# Mutating a minibinder against a DUF2336 domain-containing protein

The target is a DUF2336 domain-containing protein from Hyphomicrobiales.

Target sequence: MAGRLPPDDAEMRAVYDGLIAAGVKPEPAPPPAPLVPASISDRQFAQVLALDDVVTKAEALAWAARGELPQTLKDALTEIPEAEGQRFGAEMMLSAATLYERSHPLVPMLGALLGYDAAALDDLWTRGAAL

Starting binder: QGAGLSLEELERRFNRAYNNFASFWRKAERKGGLSPEEAEQAVRLYEEFWEAMMAFFAELRRRRRRKRRRR

Folding the sequences together gives this model.
Amino acid sequence: MAGRLPPDDAEMRAVYDGLIAAGVKPEPAPPPAPLVPASISDRQFAQVLALDDVVTKAEALAWAARGELPQTLKDALTEIPEAEGQRFGAEMMLSAATLYERSHPLVPMLGALLGYDAAALDDLWTRGAAL
Amino acid sequence: QGAGLSLEELERRFNRAYNNFASFWRKAERKGGLSPEEAEQAVRLYEEFWEAMMAFFAELRRRRRRKRRRR
């Protein structure tokens, strides 16, 4: 609701860890404390969203099997501007990507639209990776 | 609060902040490493992106709710 909050320390850590996973290495740095998986599969992402009731199980199955986007995601995409190709990029990722990197710039955008902040996205990836 | 900015201004802020962070992310992925100064820049770019994004989405959703209750 109050979408004006800057990222907190946990969110900044998640960005930092994601950049490390993408090969960015700040120097010198202490080791990060918890490990969030760098990526999850498209099946894991669809499955964990269904477990959170963001999409239905039938929608998740159709999405995983045929790339058919659930209505919740279609609605969210209408809110994304297209000036920098963000909407089309999100559409392509959600429809066709086989791997979802936690650090990808579209991930926090999708998270914000679906009600996940950075800590919730870390949790989502952690739970998805265990599926 | 974003009370002084139009939806168009918020959208321009969001688009600029997204582009800055996304291009930096692509560069970081290609390079395989950043200096400490570049890492600090990445954090600032992410913060600006998050703030601009949340401000735009909040205002967009507010206007959609108001439009539905226009009658």
């Amino acid at each position: 609701m109050a979408g004006r909050l800057p990222p907190d320390d946990a969110e900044m850590r998640a960005v930092y860890d994601g950049l490390i996973a993408a090969g960015v290495k700040p120097e010198p740095a202490p080791p990060p404390a918890p490990l969030v998986p760098a990526s999850i599969s498209d099946r894991q992402f669809a499955q964990v969203l269904a477990l959170d009731d963001v999409v239905t199980k039938a929608e998740a199955l159709a999405w995983a099997a045929r790339g058919e986007l659930p209505q919740t995601l279609k609605d969210a995409l209408t809110e994304i501007p297209e000036a920098e190709g963000q909407r089309f990029g999100a559409e392509m990722m959600l429809s066709a990507a086989t791997l979802y990197e936690r650090s990808h710039p579209l991930v926090p955008m999708l998270g914000a639209l679906l009600g996940y902040d950075a800590a919730a996205l870390d949790d989502l990836w952690t739970r998805g990776a265990a599926l | 609060q974003g009370a002084g900015l139009s939806l168009e201004e918020l959208e321009r802020r969001f688009n600029r902040a997204y582009n800055n962070f996304a291009s930096f992310w692509r560069k970081a992925e290609r390079k395989g490493g950043l200096s400490p100064e570049e890492a600090e820049q990445a954090v600032r770019l992410y913060e600006e992106f998050w703030e601009a994004m949340m401000a735009f989405f909040a205002e967009l959703r507010r206007r959609r709710r108001r439009k539905r209750r226009r009658r």

Every structure and every effect on binding described here is a computational prediction, not a measurement.

Variant 1. The takeaway for N19R/E29Q is that predicted binding improves over the parent, the best design so far. Both mutations lie in the binder's first helix and face glutamates. N19 only rests against target E84, whereas R19 adds a salt bridge. E29 sits near the like charge of target E101, and neutral Q29 replaces that repulsion with a hydrogen bond. Either change could explain the gain, and both are carried forward.

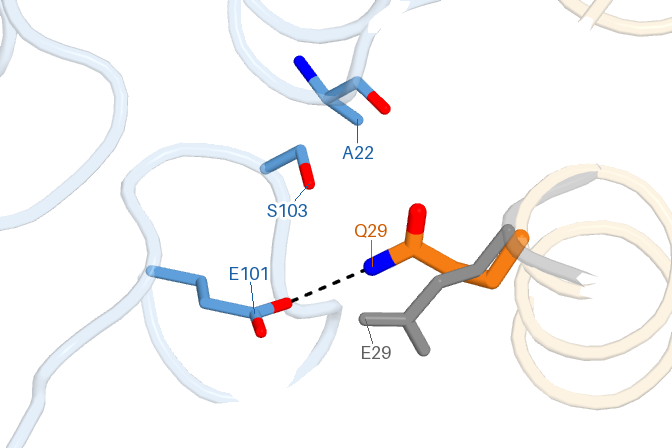
E29Q near target A22, E101 and S103, with the old side chain in gray, the new one in orange and target residues in blue. Here and below, any dashes link polar atoms that lie close in one sampled model; the text follows the consensus of the predictions, so the two can differ.

Variant 2. With A3E/Y18F/M53A, predicted affinity falls below the parent's. Binder position 3 stays off the interface, and F18 keeps the tyrosine's contacts. In the second helix, M53 lies against target P108, M109 and A112, but alanine only grazes A112, and the pose shifts. Losing that nonpolar bulk is the likeliest cost.

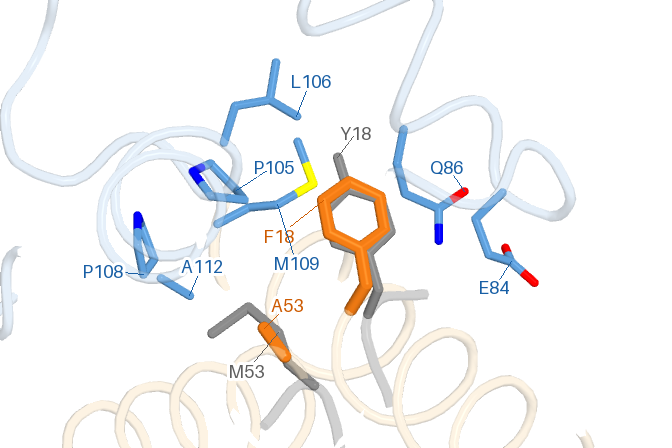
Y18F and M53A with target E84, Q86, P105, L106, P108, M109 and A112.

Variant 3. With Y18F/E47D/R69A included, the binder is expected to outbind the parent. F18 again covers target E84, Q86, P105 and L106, so the hydroxyl seems dispensable, which strengthens the case against M53A. Neither D47 nor A69 holds a contact. The pose shifts, bringing the binder's W50 against target D117 and its M54 against target A112. No single mutation can be credited, and this variant becomes the parent.

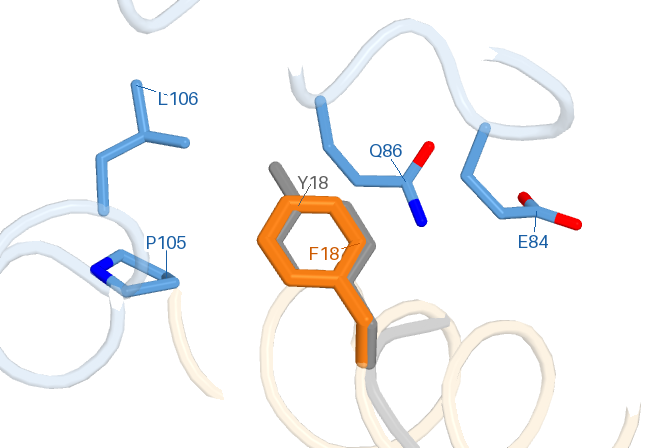
Y18F with target E84, Q86, P105 and L106, the old binder overlaid on the new pose.

Variant 4. Between the parent and F21Y/F49H/E59K, the better predicted binder is the parent. Y21 stays against target P105 and adds a hydrogen bond to the backbone of target S103. H49 remains beside target P108 and bonds to the P105 backbone, while position 59 makes no contact. The pose shifts, and the binder's Q29 loses its bond to target E101. New hydrogen bonds do not guarantee a gain, perhaps because histidine is a more polar cover for proline than phenylalanine is.

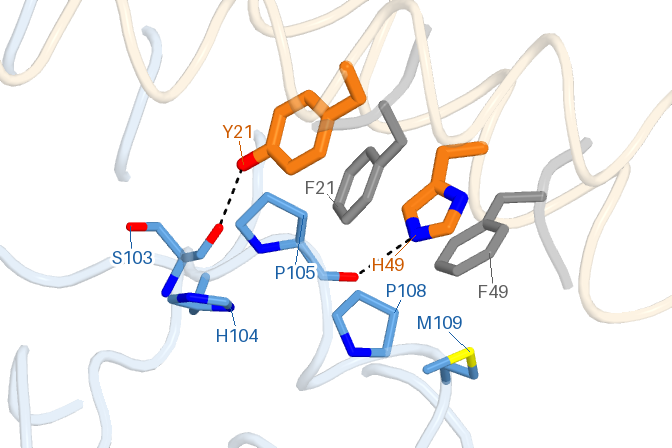
F49H and F21Y with target S103, H104, P105, P108 and M109.

Variant 5. Q29K/K31L/E51A yields a binder predicted to grip the target about as firmly as the parent. K29 turns the hydrogen bond with target E101 into a salt bridge, and positions 31 and 51 stay clear of the target. Once the repulsion at position 29 is gone, a positive charge appears to add little. The parent stays.

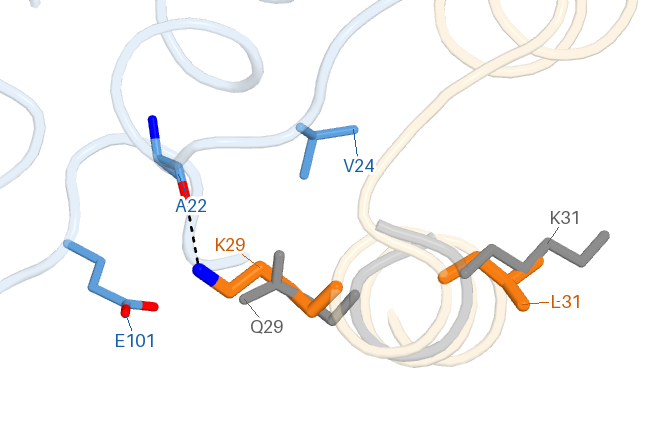
Q29K and K31L near target A22, V24 and E101, the old binder overlaid on the new pose.

Variant 6. Next comes N15K/L34M/F57Y, and predicted affinity worsens sharply. The complex cannot be modelled reliably, so only the old contacts offer clues. The binder's N15 hydrogen bonds to target Q86, its F57 lies against target E79, A112 and L113, and its loop residue L34 holds no contact. Lysine may break that bond, or a hydroxyl may fit poorly in the largely nonpolar site around position 57.

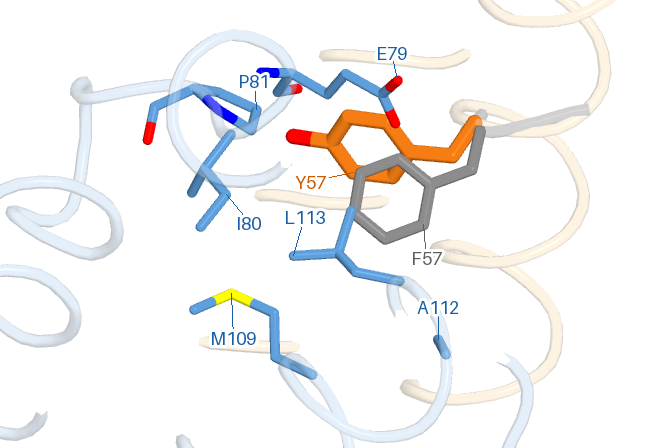
F57Y overlaid on the parent's pose, with target E79, I80, P81, M109, A112 and L113.

Variant 7. The takeaway for F18N/W25S/G33F is that predicted binding deteriorates greatly, with no dependable placement on the target. In the parent, F18 and W25 both touch target P105, and W25 also meets target H104 and hydrogen bonds to target S103. Small polar side chains probably cannot replace these broad rings. G33 makes no contact, though losing a glycine could strain its loop.

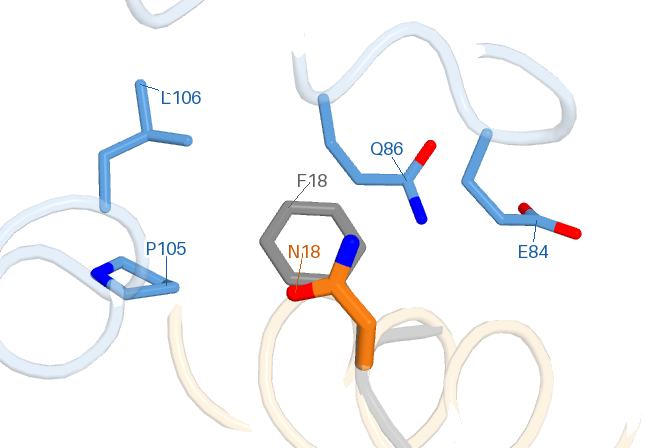
F18N overlaid on the parent's pose, with target E84, Q86, P105 and L106.

Variant 8. For N15Q/R19Y, predicted affinity is far below the parent's. The longer Q15 still touches target E84 but loses the hydrogen bond to target Q86. Y19 gives up the salt bridge and leaves the target altogether, and the binder's F18 also slips off E84. This polar patch seems to need both the right reach and the right charge.

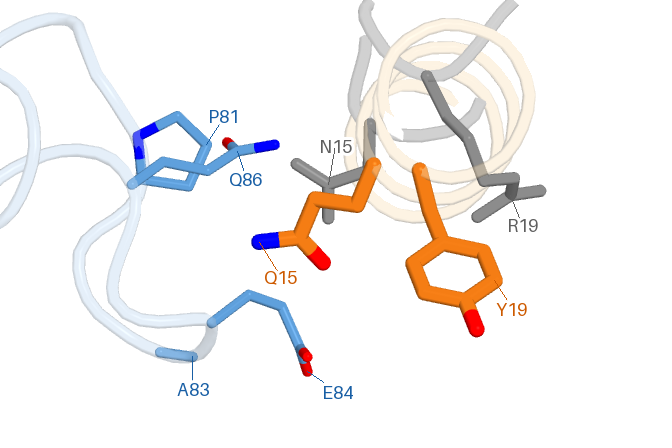
N15Q and R19Y with target P81, A83, E84 and Q86.

Variant 9. With K31N/F49H included, the binder is expected to underperform the parent by a wide margin. Position 31 is off the interface before and after. F49 sits against target P108, whereas H49 only brushes P105 and P108 in a shifted pose, without the backbone bond seen in variant 4. Weaker packing against these prolines is the likely cause.

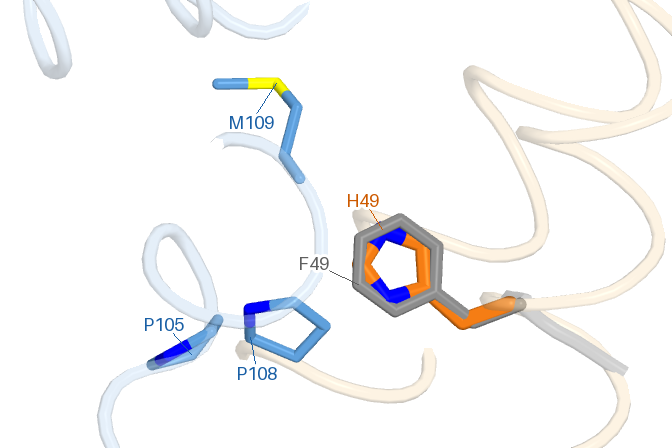
F49H with target P105, P108 and M109.

Variant 10. Between the parent and G2Y/F21Y/F24I, the better predicted binder is the variant. Y21 again keeps its ring on target P105 while its hydroxyl reaches the S103 backbone, this time with F49 intact. Binder positions 2 and 24 make no contact. In the shifted pose, the binder's Y46 bonds to target R102 and its W50 reaches target A118 and L121, although Q29 loses its bond to target E101. F21Y is a plausible contributor but is not tested alone, and all three mutations are carried forward.

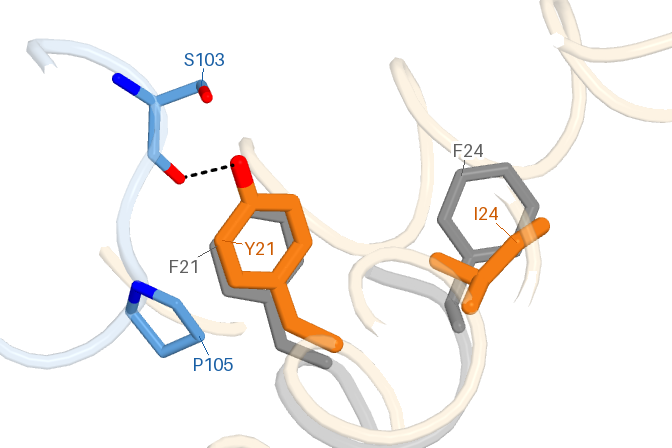
F21Y and F24I, shown with target S103 and P105.

Variant 11. A22S/V43A yields a binder modelled to hold the target about as tightly as the parent. Serine touches target P105 just as alanine does, and position 43 has no contact either way. Either small side chain seems to suit position 22, and the parent stays.

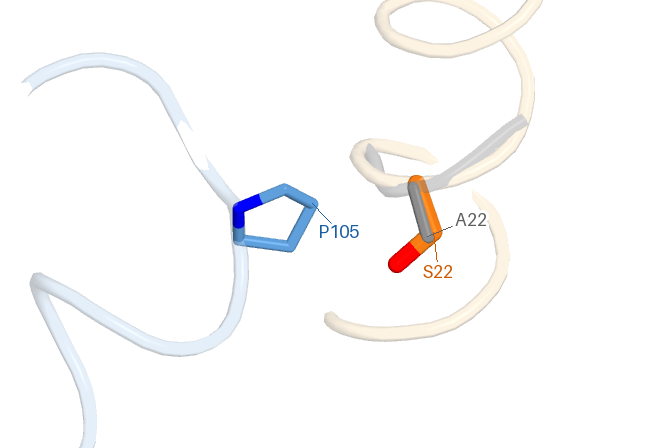
A22S beside target P105.

Variant 12. With Y21W/R61A/R64L, predicted affinity drops steeply. W21 still meets target P105 but loses the bond to the S103 backbone. In the second helix, R61 and R64 form salt bridges with target E79, and R61 also bonds to the backbone of target L113. Alanine and leucine can do neither. Polar anchors vanish from both helices, so their shares of the loss cannot be separated.

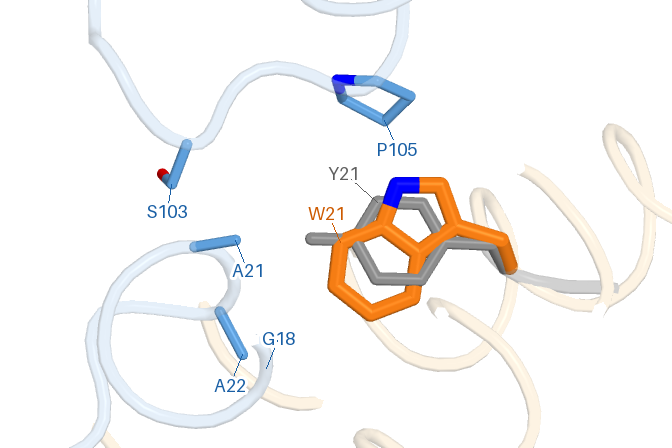
Y21W with target G18, A21, A22, S103 and P105, the old binder overlaid on the new pose.

Variant 13. The takeaway for F14Y/F18S/F57N is that predicted binding deteriorates severely, and no trustworthy complex emerges. In the parent, F14 covers target P81 and M109, F18 reaches target P105 and L106, and F57 lies on target M109, A112 and L113. Every replacement is more polar, and those at 18 and 57 are much smaller, which probably dismantles the interface's hydrophobic core.

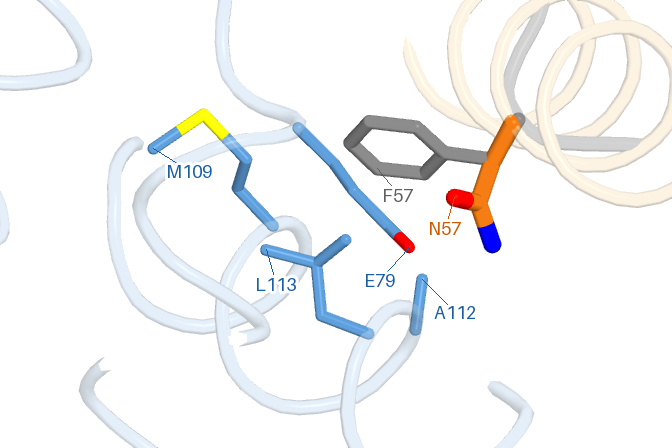
F57N overlaid on the parent's pose, with target E79, M109, A112 and L113.

Variant 14. For Y46F/F57D/L60F, expected affinity is greatly diminished, and the binder's placement is uncertain. F46 lacks the hydroxyl that bonds to target R102. D57 would put a negative charge on a nonpolar patch near target E79, and F60 would add bulk where leucine already meets E79. Any of these could contribute.

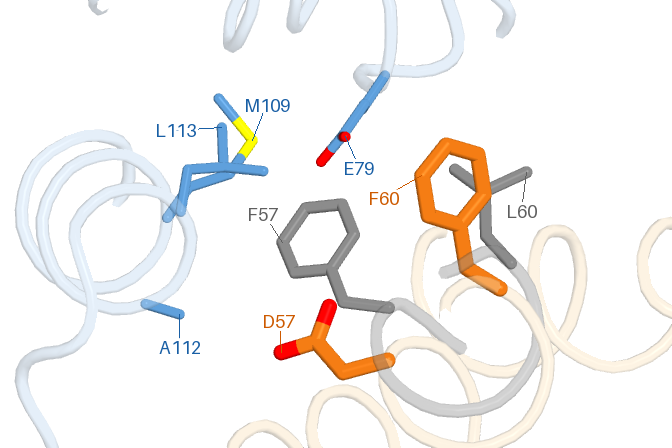
F57D and L60F overlaid on the parent's pose, with target E79, M109, A112 and L113.

Variant 15. With E11R/F14Y/F57Q included, the binder is predicted to fall far short of the parent. R11 and Y14 keep their predecessors' contacts, both touching target P81. Q57 trades the ring's packing against target M109, A112 and L113 for hydrogen bonds to the A112 and L113 backbone. That trade looks unfavorable, in line with the other polar replacements at 57, although the hydroxyl on Y14 could also cost something.

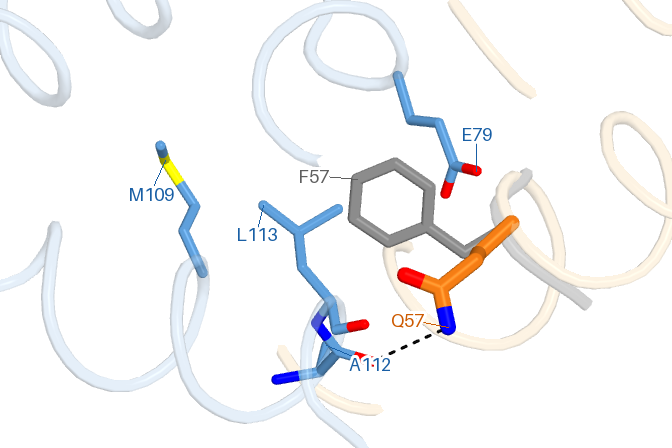
F57Q with target E79, M109, A112 and L113.

Variant 16. Between the parent and R19N/Q29S/F56R, the parent is by far the better predicted binder. N19 loses the salt bridge to target E84, and S29 gives up only a faint contact with target E101. R56 stays against target P81 and bonds to the E79 backbone, but the binder's L60 and R61 both lose hold of E79. The new arginine seems to disrupt a better arrangement than it supplies.

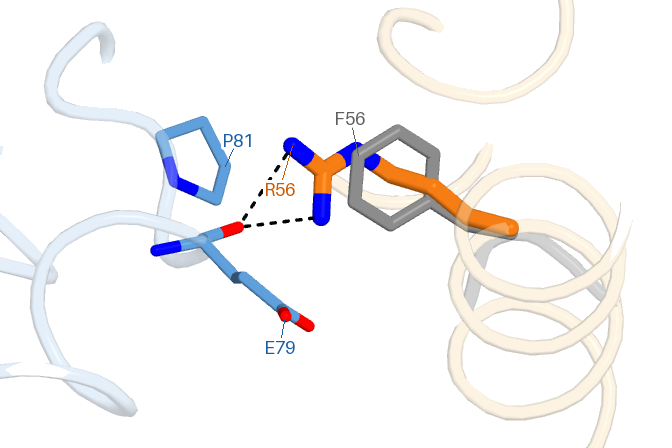
F56R with target E79 and P81, the old binder overlaid on the new pose.

Variant 17. F49H/W50V yields a binder predicted to grip about as firmly as the parent, which is kept. H49 exchanges proline packing for a bond to the backbone of target P105. V50 retains target P108 but loses D117, A118 and L121. The pose shifts, bringing the binder's V43 against target M12 and Y16 and its Y46 against target V15. These contacts may compensate, so the cost of H49 appears to depend on its neighbors.

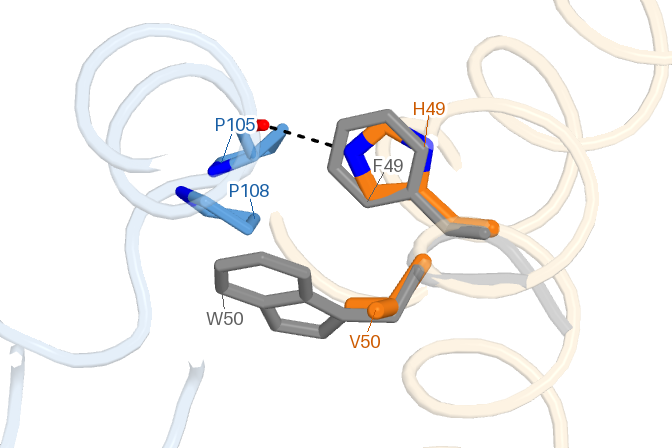
W50V and F49H with target P105 and P108, the old binder overlaid on the new pose.

Variant 18. With F49K/F56R, predicted affinity worsens greatly. K49 bonds to the backbone of target P105 but no longer lies against P105 or P108. R56 bonds to the backbone of target E79 and, as in variant 16, the binder's L60 and R61 lose their E79 contacts, salt bridge included. The repetition points to F56R as the source of that disruption.

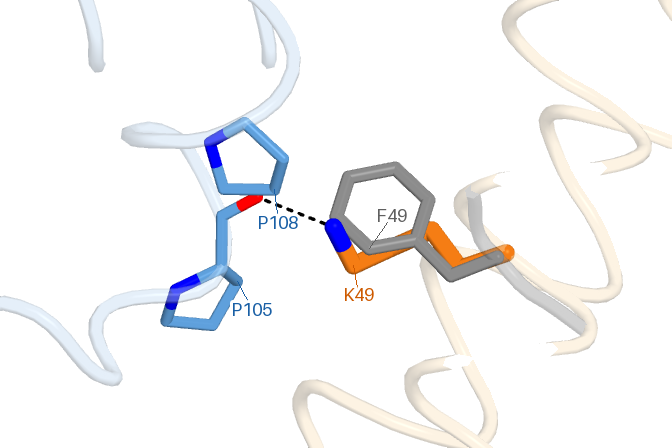
F49K with target P105 and P108, the old binder overlaid on the new pose.

The best design overall is variant 10, which carries G2Y/Y18F/N19R/F21Y/F24I/E29Q/E47D/R69A. Its interface is modelled with confidence, and it is predicted to bind far better than the starting binder.

Final binder: QYAGLSLEELERRFNRAFRNYASIWRKAQRKGGLSPEEAEQAVRLYDEFWEAMMAFFAELRRRRRRKRARR

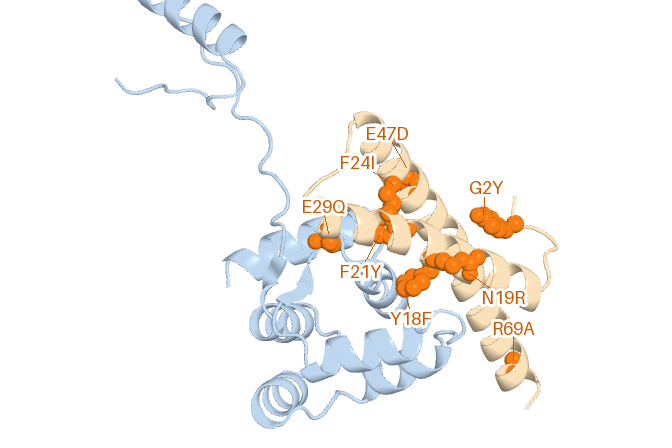
The final complex, with the target in pale blue, the binder in pale orange and side chains that differ from the start as orange spheres.

The predictions favor a binder that covers target P81, P105, L106, P108, M109, A112 and L113 with large hydrophobic side chains. Binder F14, F18, W25, F49, M53, F56 and F57 provide that cover, while position 22 accepts alanine or serine, and W50 can give way in at least one combination.

Around this core, the favored designs answer the target's glutamates with arginine: binder R19 for target E84, and binder R61 and R64 for target E79. They avoid a negative charge at position 29, near target E101. They also keep hydrogen bonds from binder N15 to target Q86, from binder Y21 and W25 to target S103, and from binder Y46 to target R102.

The predictions argue against shrinking the core at 18, 25 or 53, placing polar residues at 57 or arginine at 56, and, in most combinations, giving up phenylalanine at 49. Since mutations are tested in groups, these preferences are inferences, but a new hydrogen bond looks most useful when it preserves the packing already there.